Interviewer: The starting design is a 64-residue minibinder against a DUF6916 domain-containing protein from Comamonadaceae.

The target sequence is: MTVELKRQDFMADAVAGLAFELPDGGRLALAVAELRDLPPISSRKEPFAVVLQGPANPAYAQGIVPLLHPVHGRCDVFAVPIARDAQKTLYELIFN

The starting binder is: FYKPSNAELVLSKEIKGNTYNLYRKKDMFWVMKVNGKGKAQQISQSDSEEEAIKAYEKIVKFYQ

Structure prediction before any mutation:
Amino acid sequence: MTVELKRQDFMADAVAGLAFELPDGGRLALAVAELRDLPPISSRKEPFAVVLQGPANPAYAQGIVPLLHPVHGRCDVFAVPIARDAQKTLYELIFN
Amino acid sequence: FYKPSNAELVLSKEIKGNTYNLYRKKDMFWVMKVNGKGKAQQISQSDSEEEAIKAYEKIVKFYQ
């Protein structure tokens, strides 16, 4: 069963335990660093972007990755690493 | 870096410096816009191939 994530799924009380699933079944812990509205282009609902912060390593390259959401379980999402430093990697997820 | 799992590229078209791709993985479909810098953003997501193709064609037609 696939569910489309919404803005409230990334708000404070919904994000405890948010992680990417790693290929070995481990978890790459994430926190929400930013949540912003996007202009609607072809969407019937308000599109948004979320920036997720994970450790500097390990990291995922750009692509479709399994997100473990505490409410929705395992969801495939498209993630783009947009910034990295010695302490963190930031991923942008865009939802139409 | 870990590589994300592969998704099948179903459709692709370049329009005014942006590339619009339709990806499939299992029963899910993503319409993605890739800008001139190579950054991708999701435009839509669907669990129906027919709906994904309709969304893709609408966007491509609209921006030509």
């Amino acid at each position: 069963m696939t569910v489309e994530l919404k803005r409230q799924d990334f708000m404070a009380d919904a994000v405890a335990g948010l992680a990417f699933e790693l290929p070995d079944g481990g978890r790459l812990a994430l926190a929400v660093a930013e949540l912003r509205d996007l202009p609607p282009i072809s969407s019937r609902k308000e599109p948004f972007a979320v920036v997720l912060q994970g450790p500097a390593n390990p990291a995922y390259a750009q692509g479709i990755v399994p997100l473990l959401h505490p409410v929705h379980g395992r969801c495939d999402v498209f993630a783009v690493p947009i910034a990295r430093d010695a302490q963190k990697t930031l991923y942008e997820l865009i939802f139409n | 870096f870990y590589k994300p799992s592969n998704a099948e590229l179903v459709l692709s078209k370049e329009i005014k410096g942006n590339t619009y791709n339709l990806y499939r993985k299992k029963d899910m479909f993503w319409v993605m816009k890739v800008n001139g810098k190579g950054k991708a953003q999701q435009i839509s997501q669907s669990d129906s191939e027919e709906e994904a193709i309709k969304a893709y064609e609408k966007i491509v037609k609209f921006y030509q």

How does it sit?

Designer: All structures and binding effects here are computed, not measured. The binder's opening loop lays Phe1, Tyr2 and Pro4 around target Tyr60, with Tyr2 making backbone hydrogen bonds to target Ala59 and Ala61. From the binder's strands, Lys25 forms a salt bridge with target Asp76, while Trp30, Met32 and Gln41 meet target Ile64, Phe78 and Ile94, respectively. This is our first baseline, meaning the best design so far.

Interviewer: Binder Trp30, in the third strand, rests against target Ile64 and Asp76. What does W30F do?

Designer: Predicted affinity decreases, so tryptophan stays. The design has no reliable pose, though the smaller ring may cover that patch less well.

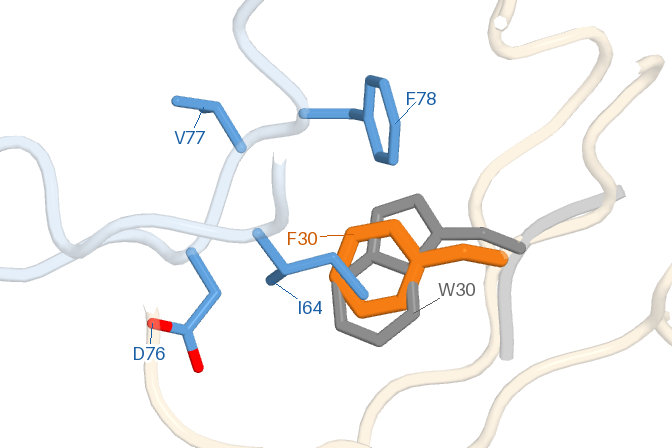
W30F is shown near target Ile64 and Asp76, with the old side chain gray, the new one orange and target residues blue. In every panel, a dashed line is a polar contact in that particular model; only those that persist from model to model count as bonds in the text.

Interviewer: Binder Phe1 lies against target Ala59, Tyr60, Ala61 and Arg84, while Lys39 grazes target Val80 and Ile82. What about F1Y with K39R?

Designer: The pair scores level with the baseline and is not kept. Tyr1 retains those contacts and hydrogen-bonds to target Arg84, Arg39 rests on target Ile82, and binder Ala40 gains a backbone hydrogen bond to target Gln62. The new bonds may merely replace bonds to water.

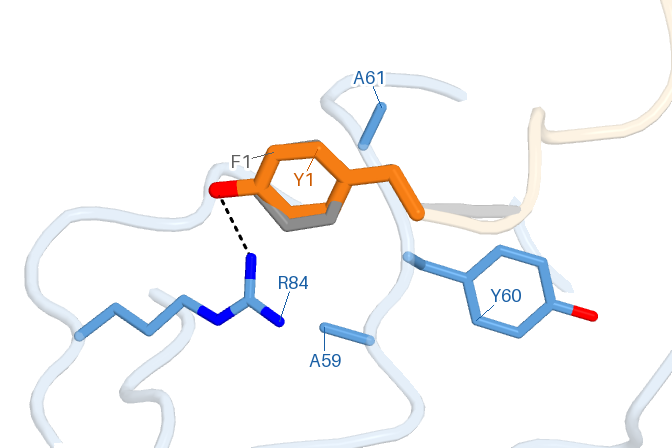
F1Y appears beside target Ala59, Tyr60, Ala61 and Arg84.

Interviewer: Binder Pro4 nestles along the target from Tyr60 to Val65. How does P4D fare?

Designer: Predicted affinity is essentially unchanged, and proline stays. The pose is too uncertain to explain why a charge is tolerated.

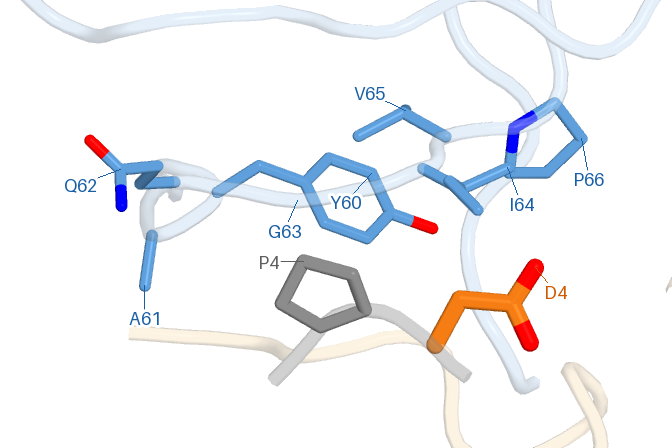
P4D is drawn with target residues Tyr60 through Pro66.

Interviewer: And P4I, against that same stretch?

Designer: It roughly ties the baseline, which stands. Ile4 touches target Pro23, Tyr60 and Pro66. Binder Gly38 and Ala40 gain backbone hydrogen bonds to target Gln62, and binder Gln42 meets target Phe78. These gains may offset the lost proline contacts.

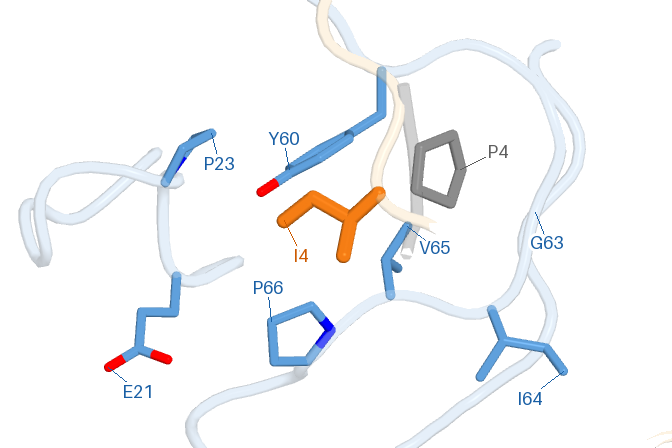
P4I is shown with target residues including Pro23, Tyr60 and Pro66.

Interviewer: Binder Ser5 brushes target Ile64, and Gln42, in the fourth strand, skims target Phe78 and Ile94 through Asn96. What comes of S5R with Q42Y?

Designer: That design scores below the baseline and is dropped. Either larger side chain could crowd the interface, but there is no dependable pose, and their effects cannot be separated.

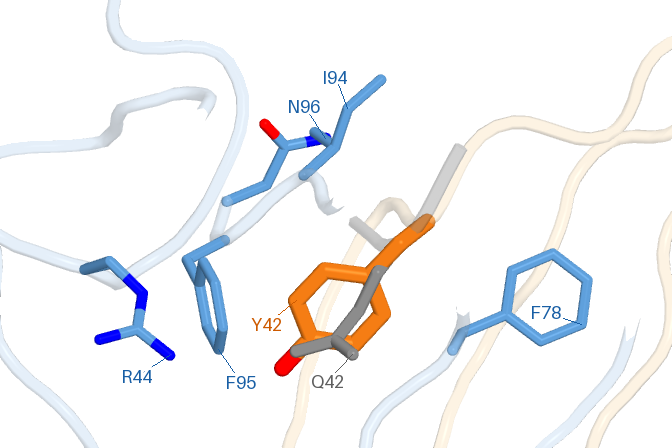
Q42Y appears near target Phe78, Ile94, Phe95 and Asn96.

Interviewer: Back at binder Pro4, along target Tyr60 to Val65, what does P4L give?

Designer: A decrease in predicted affinity, so proline remains. The placement is unresolved, leaving no explanation for why leucine fares worse than isoleucine or aspartate.

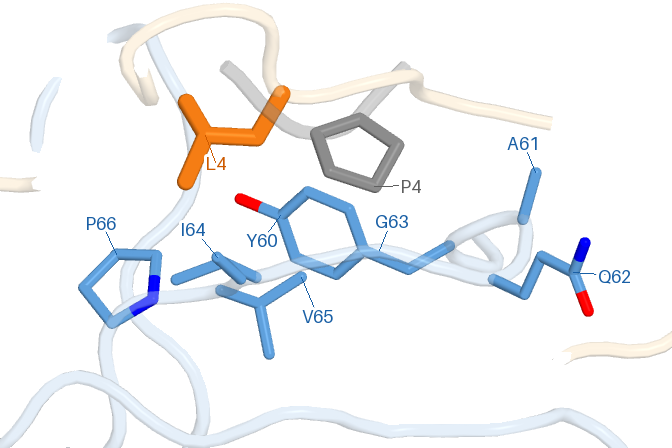
P4L is drawn beside target residues Tyr60 through Pro66.

Interviewer: F1S removes the binder's ring from target Ala59 through Ala61 and Arg84. What happens?

Designer: Predicted affinity holds about steady, and the baseline is retained. Ser1 makes only glancing contact with target Ala59 and Ala61, suggesting that the ring contributes little despite its many neighbours.

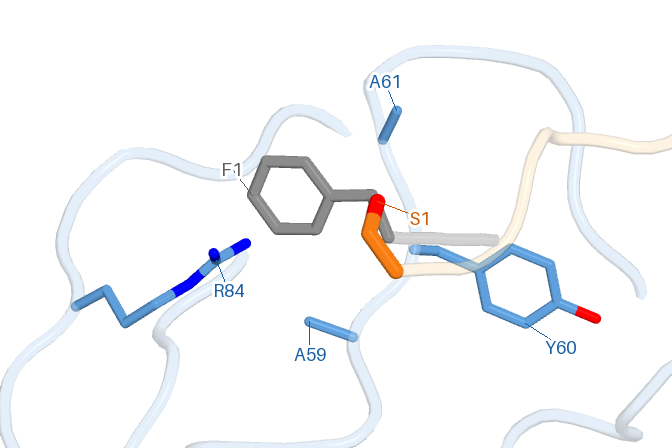
F1S is shown with target Ala59, Tyr60, Ala61 and Arg84.

Interviewer: What about K39H, where the binder's lysine only just reaches target Val80 and Ile82?

Designer: It scores on a par with the baseline and is not adopted. Histidine cannot be placed with confidence, but such light contact probably leaves little to lose.

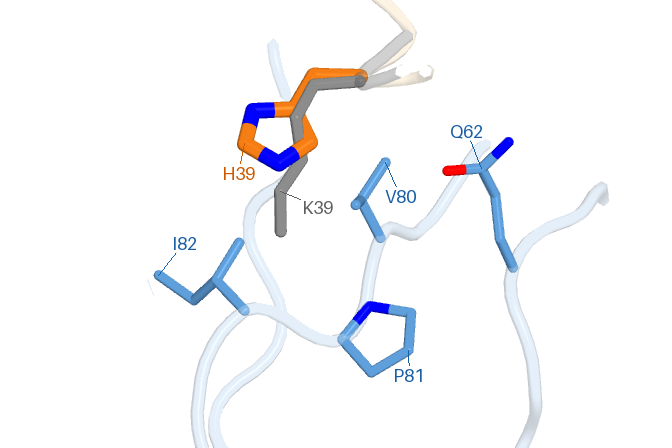
K39H appears near target Gln62, Val80 and Ile82.

Interviewer: Binder Gln41 leans on target Ile94. How does Q41F compare?

Designer: There is no appreciable change in predicted affinity, so glutamine stays. Phenylalanine also leans on Ile94, and its ring apparently finds nothing more to grip.

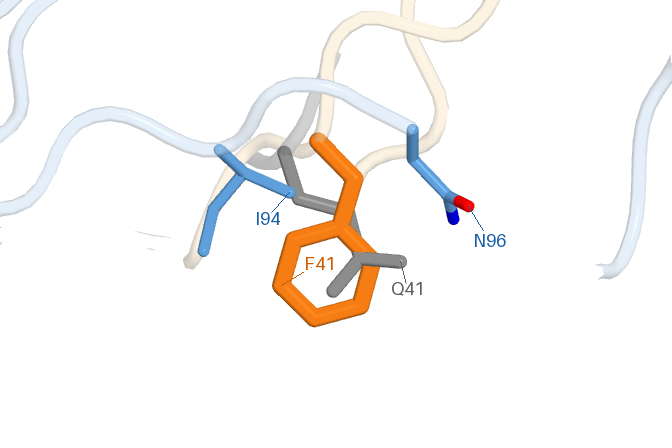
Q41F is drawn with target Ile94 and Asn96.

Interviewer: Binder Met32, in the third strand, contacts target Phe78. What does M32I do?

Designer: Predicted affinity increases greatly, making this the new baseline. Ile32 still contacts Phe78. Elsewhere, binder Ser5 pairs its backbone with that of target Ile64, binder Tyr23 touches Ile64, and the binder's Gly38 backbone bonds to target Gln62. Isoleucine branches close to the backbone, suits strands and is less flexible than methionine, so it may steady the whole binding face.

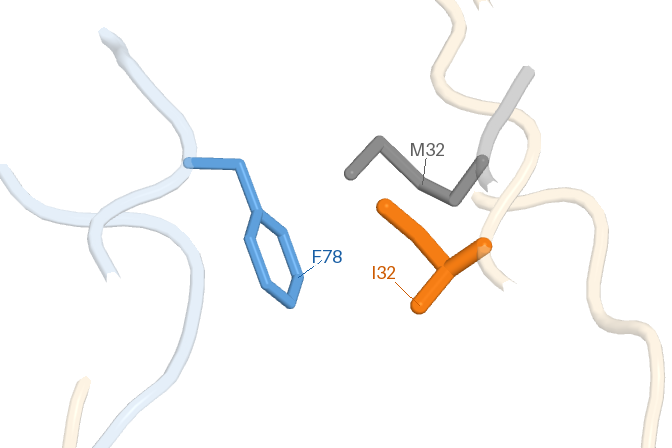
M32I is shown beside target Phe78.

Interviewer: In this baseline, binder Ala40 sits against target Gln62 and Phe78, its backbone hydrogen-bonded to Gln62. What follows from A40I?

Designer: The design scores far below the baseline, and alanine stays. Ile40 touches both residues but loses the hydrogen bond. The binder's Ser5 and Gly38 backbone bonds also go, and its Pro4 trades target Ile64 for Tyr60. The added bulk probably pushes the chains out of alignment.

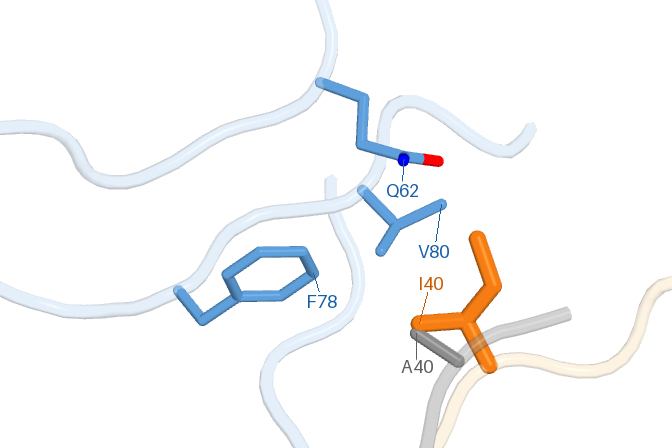
A40I appears with target Gln62, Phe78 and Val80, the old binder overlaid on the new pose.

Interviewer: And A40V, at the same spot against target Gln62 and Phe78?

Designer: Predicted affinity decreases sharply, so this is set aside too. Valine keeps both neighbours, yet the backbone bonds from binder positions 5, 38 and 40 disappear. Even a small branched side chain seems too large here.

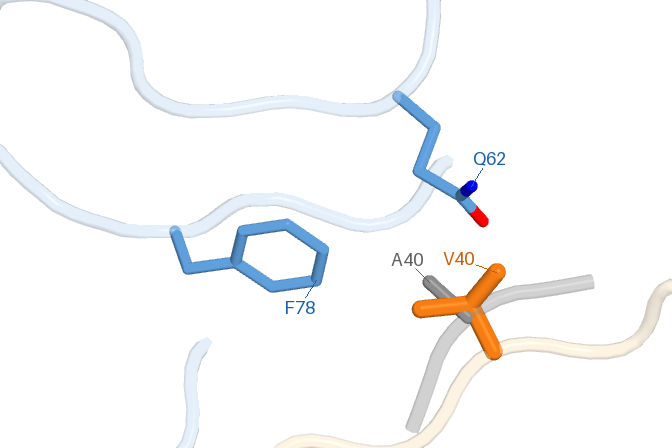
A40V is drawn with target Gln62 and Phe78.

Interviewer: Binder Met28 touches target Thr2, and the backbone of binder Ile43 bonds to target Asn96. How does M28I with I43L fare?

Designer: It scores above the baseline, and both substitutions are carried forward. Ile28 and Leu43 keep those same contacts, while binder Pro4 loses target Val65. The contacts do not explain the gain, and neither substitution can be credited alone.

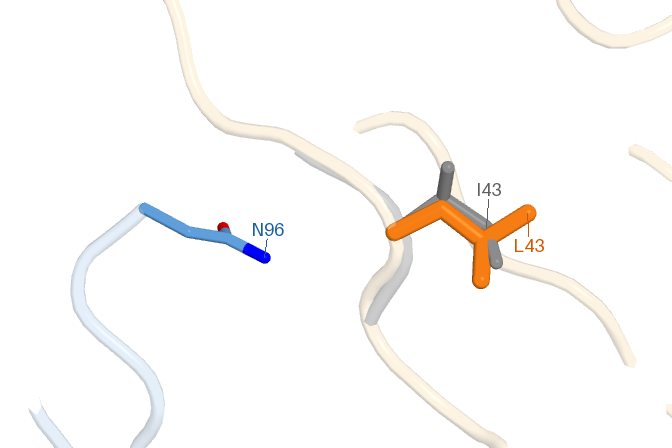
I43L is shown next to target Asn96.

Interviewer: Binder Gln42 now rests on target Ile94 and hydrogen-bonds to its backbone and to target Asn96. What about Q42R?

Designer: There is a large decrease in predicted affinity, so glutamine remains. Arg42 forms a salt bridge with target Glu4, touches target Phe95 and bonds to Asn96. However, the Ile94 contacts vanish, as do the backbone bonds from binder Leu43 and Gln45 to Asn96. The salt bridge apparently cannot repay the disruption of that network.

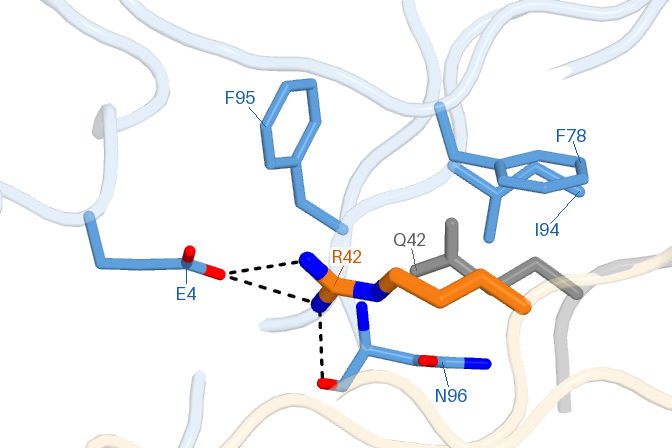
Q42R appears with target Glu4, Ile94, Phe95 and Asn96.

Interviewer: Binder Ser44 has only faint contact with target Ser42 and Asn96. What does S44D bring?

Designer: Predicted affinity increases, and this design becomes the baseline. Asp44 hydrogen-bonds to both the backbone and side chain of target Ser43. A carboxylate reaches farther than serine's hydroxyl and can accept several hydrogen bonds, which probably suits this target loop.

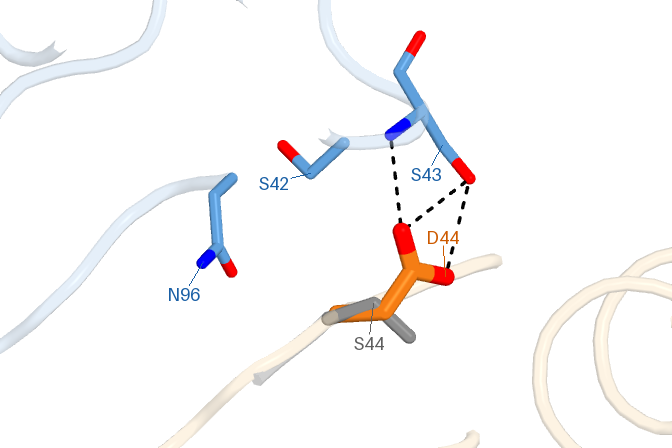
S44D is drawn beside target Ser42, Ser43 and Asn96.

Interviewer: Binder Lys25, in the second strand, has its salt bridge to target Asp76 but also lies near the target's positively charged Arg74. How does K25Y come out?

Designer: It scores below the baseline, so lysine is kept. Tyr25 lies against target Ile64 and Asp76, and binder Lys26 takes up a salt bridge with Asp76. The original charge pair seems worth more than these replacements, even with Arg74 nearby.

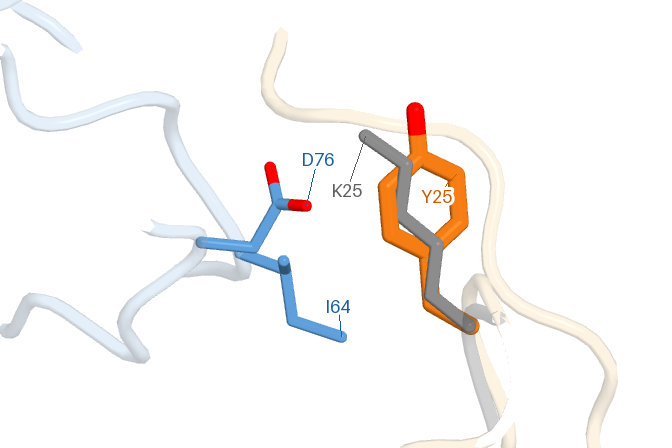
K25Y is shown with target Ile64 and Asp76.

Interviewer: Returning to binder Gln42 and its bonds to target Ile94 and Asn96, what does Q42V do?

Designer: Predicted affinity decreases, leaving the baseline in place. Val42 contacts target Phe78 and Ile94, and its backbone bonds to Asn96, but the hydrogen bond to Ile94 is gone and binder Leu43 loses its bond to Asn96. As with arginine, the likely cost is glutamine's polar network.

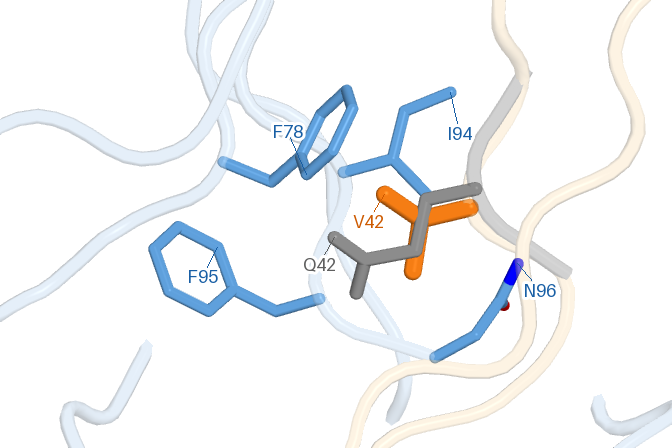
Q42V appears among target Phe78, Ile94, Phe95 and Asn96.

Interviewer: Binder Ala40 sits against target Gln62 and Phe78, and the binder's Leu43 backbone bonds to target Asn96. What about A40L with L43Q?

Designer: The pair scores far below the baseline and is discarded. The pose shifts, with Leu40 meeting target Phe78, Val80 and Ile94, and Gln43 adding a bond to Ile94's backbone. Binder Pro4 and Tyr23 gain packing, but binder positions 38 and 40 lose their bonds to Gln62, and Gln42 loses its bond to Ile94. Crowding at position 40 would fit the isoleucine and valine results, although L43Q may contribute.

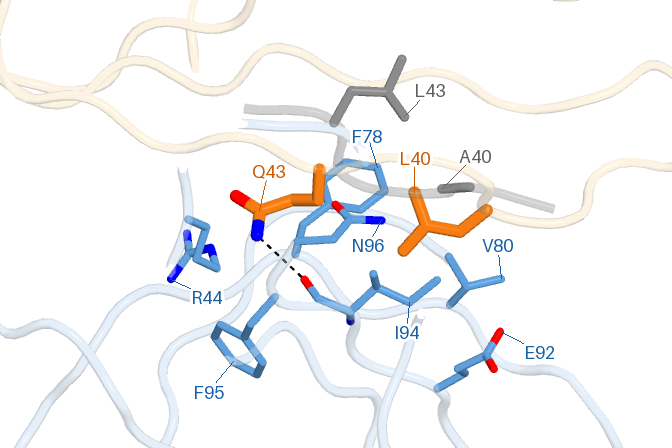
A40L and L43Q are drawn with target Phe78, Val80, Ile94 and Asn96, the old binder overlaid on the new pose.

Interviewer: Which design ranks highest overall?

Designer: The one carrying M28I, M32I, I43L and S44D. It scores far above the start, and its interface is predicted with confidence.

Its sequence is: FYKPSNAELVLSKEIKGNTYNLYRKKDIFWVIKVNGKGKAQQLDQSDSEEEAIKAYEKIVKFYQ

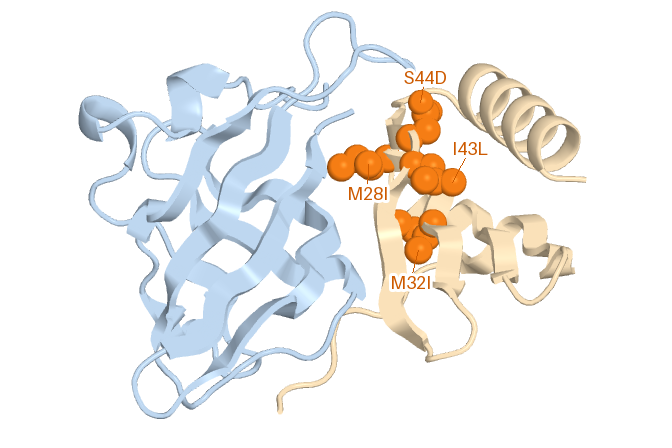
The final complex shows the target in pale blue and the binder in pale orange, with side chains that differ from the start as orange spheres.

Interviewer: What does this target want from a binder?

Designer: The predictions favor a hydrophobic centre, with binder Ile32 on target Phe78 and binder Trp30 over target Ile64. Beside it they favor a small alanine at binder position 40, apparently letting the backbone reach target Gln62. The preferred polar partners are binder Lys25 for target Asp76, Gln42 for target Ile94 and Asn96, and Asp44 for target Ser43. Binder Ile28 and Leu43 are supported only as a pair.

The binder's opening loop adds backbone pairing through Tyr2 and Ser5, while positions 1, 39 and 41 tolerate the substitutions tried. The predictions argue against leucine at binder position 4, a smaller ring at 30, and trading the polar bonds at 25 or 42 for packing. They weigh most heavily against arginine at 42 and added bulk at 40.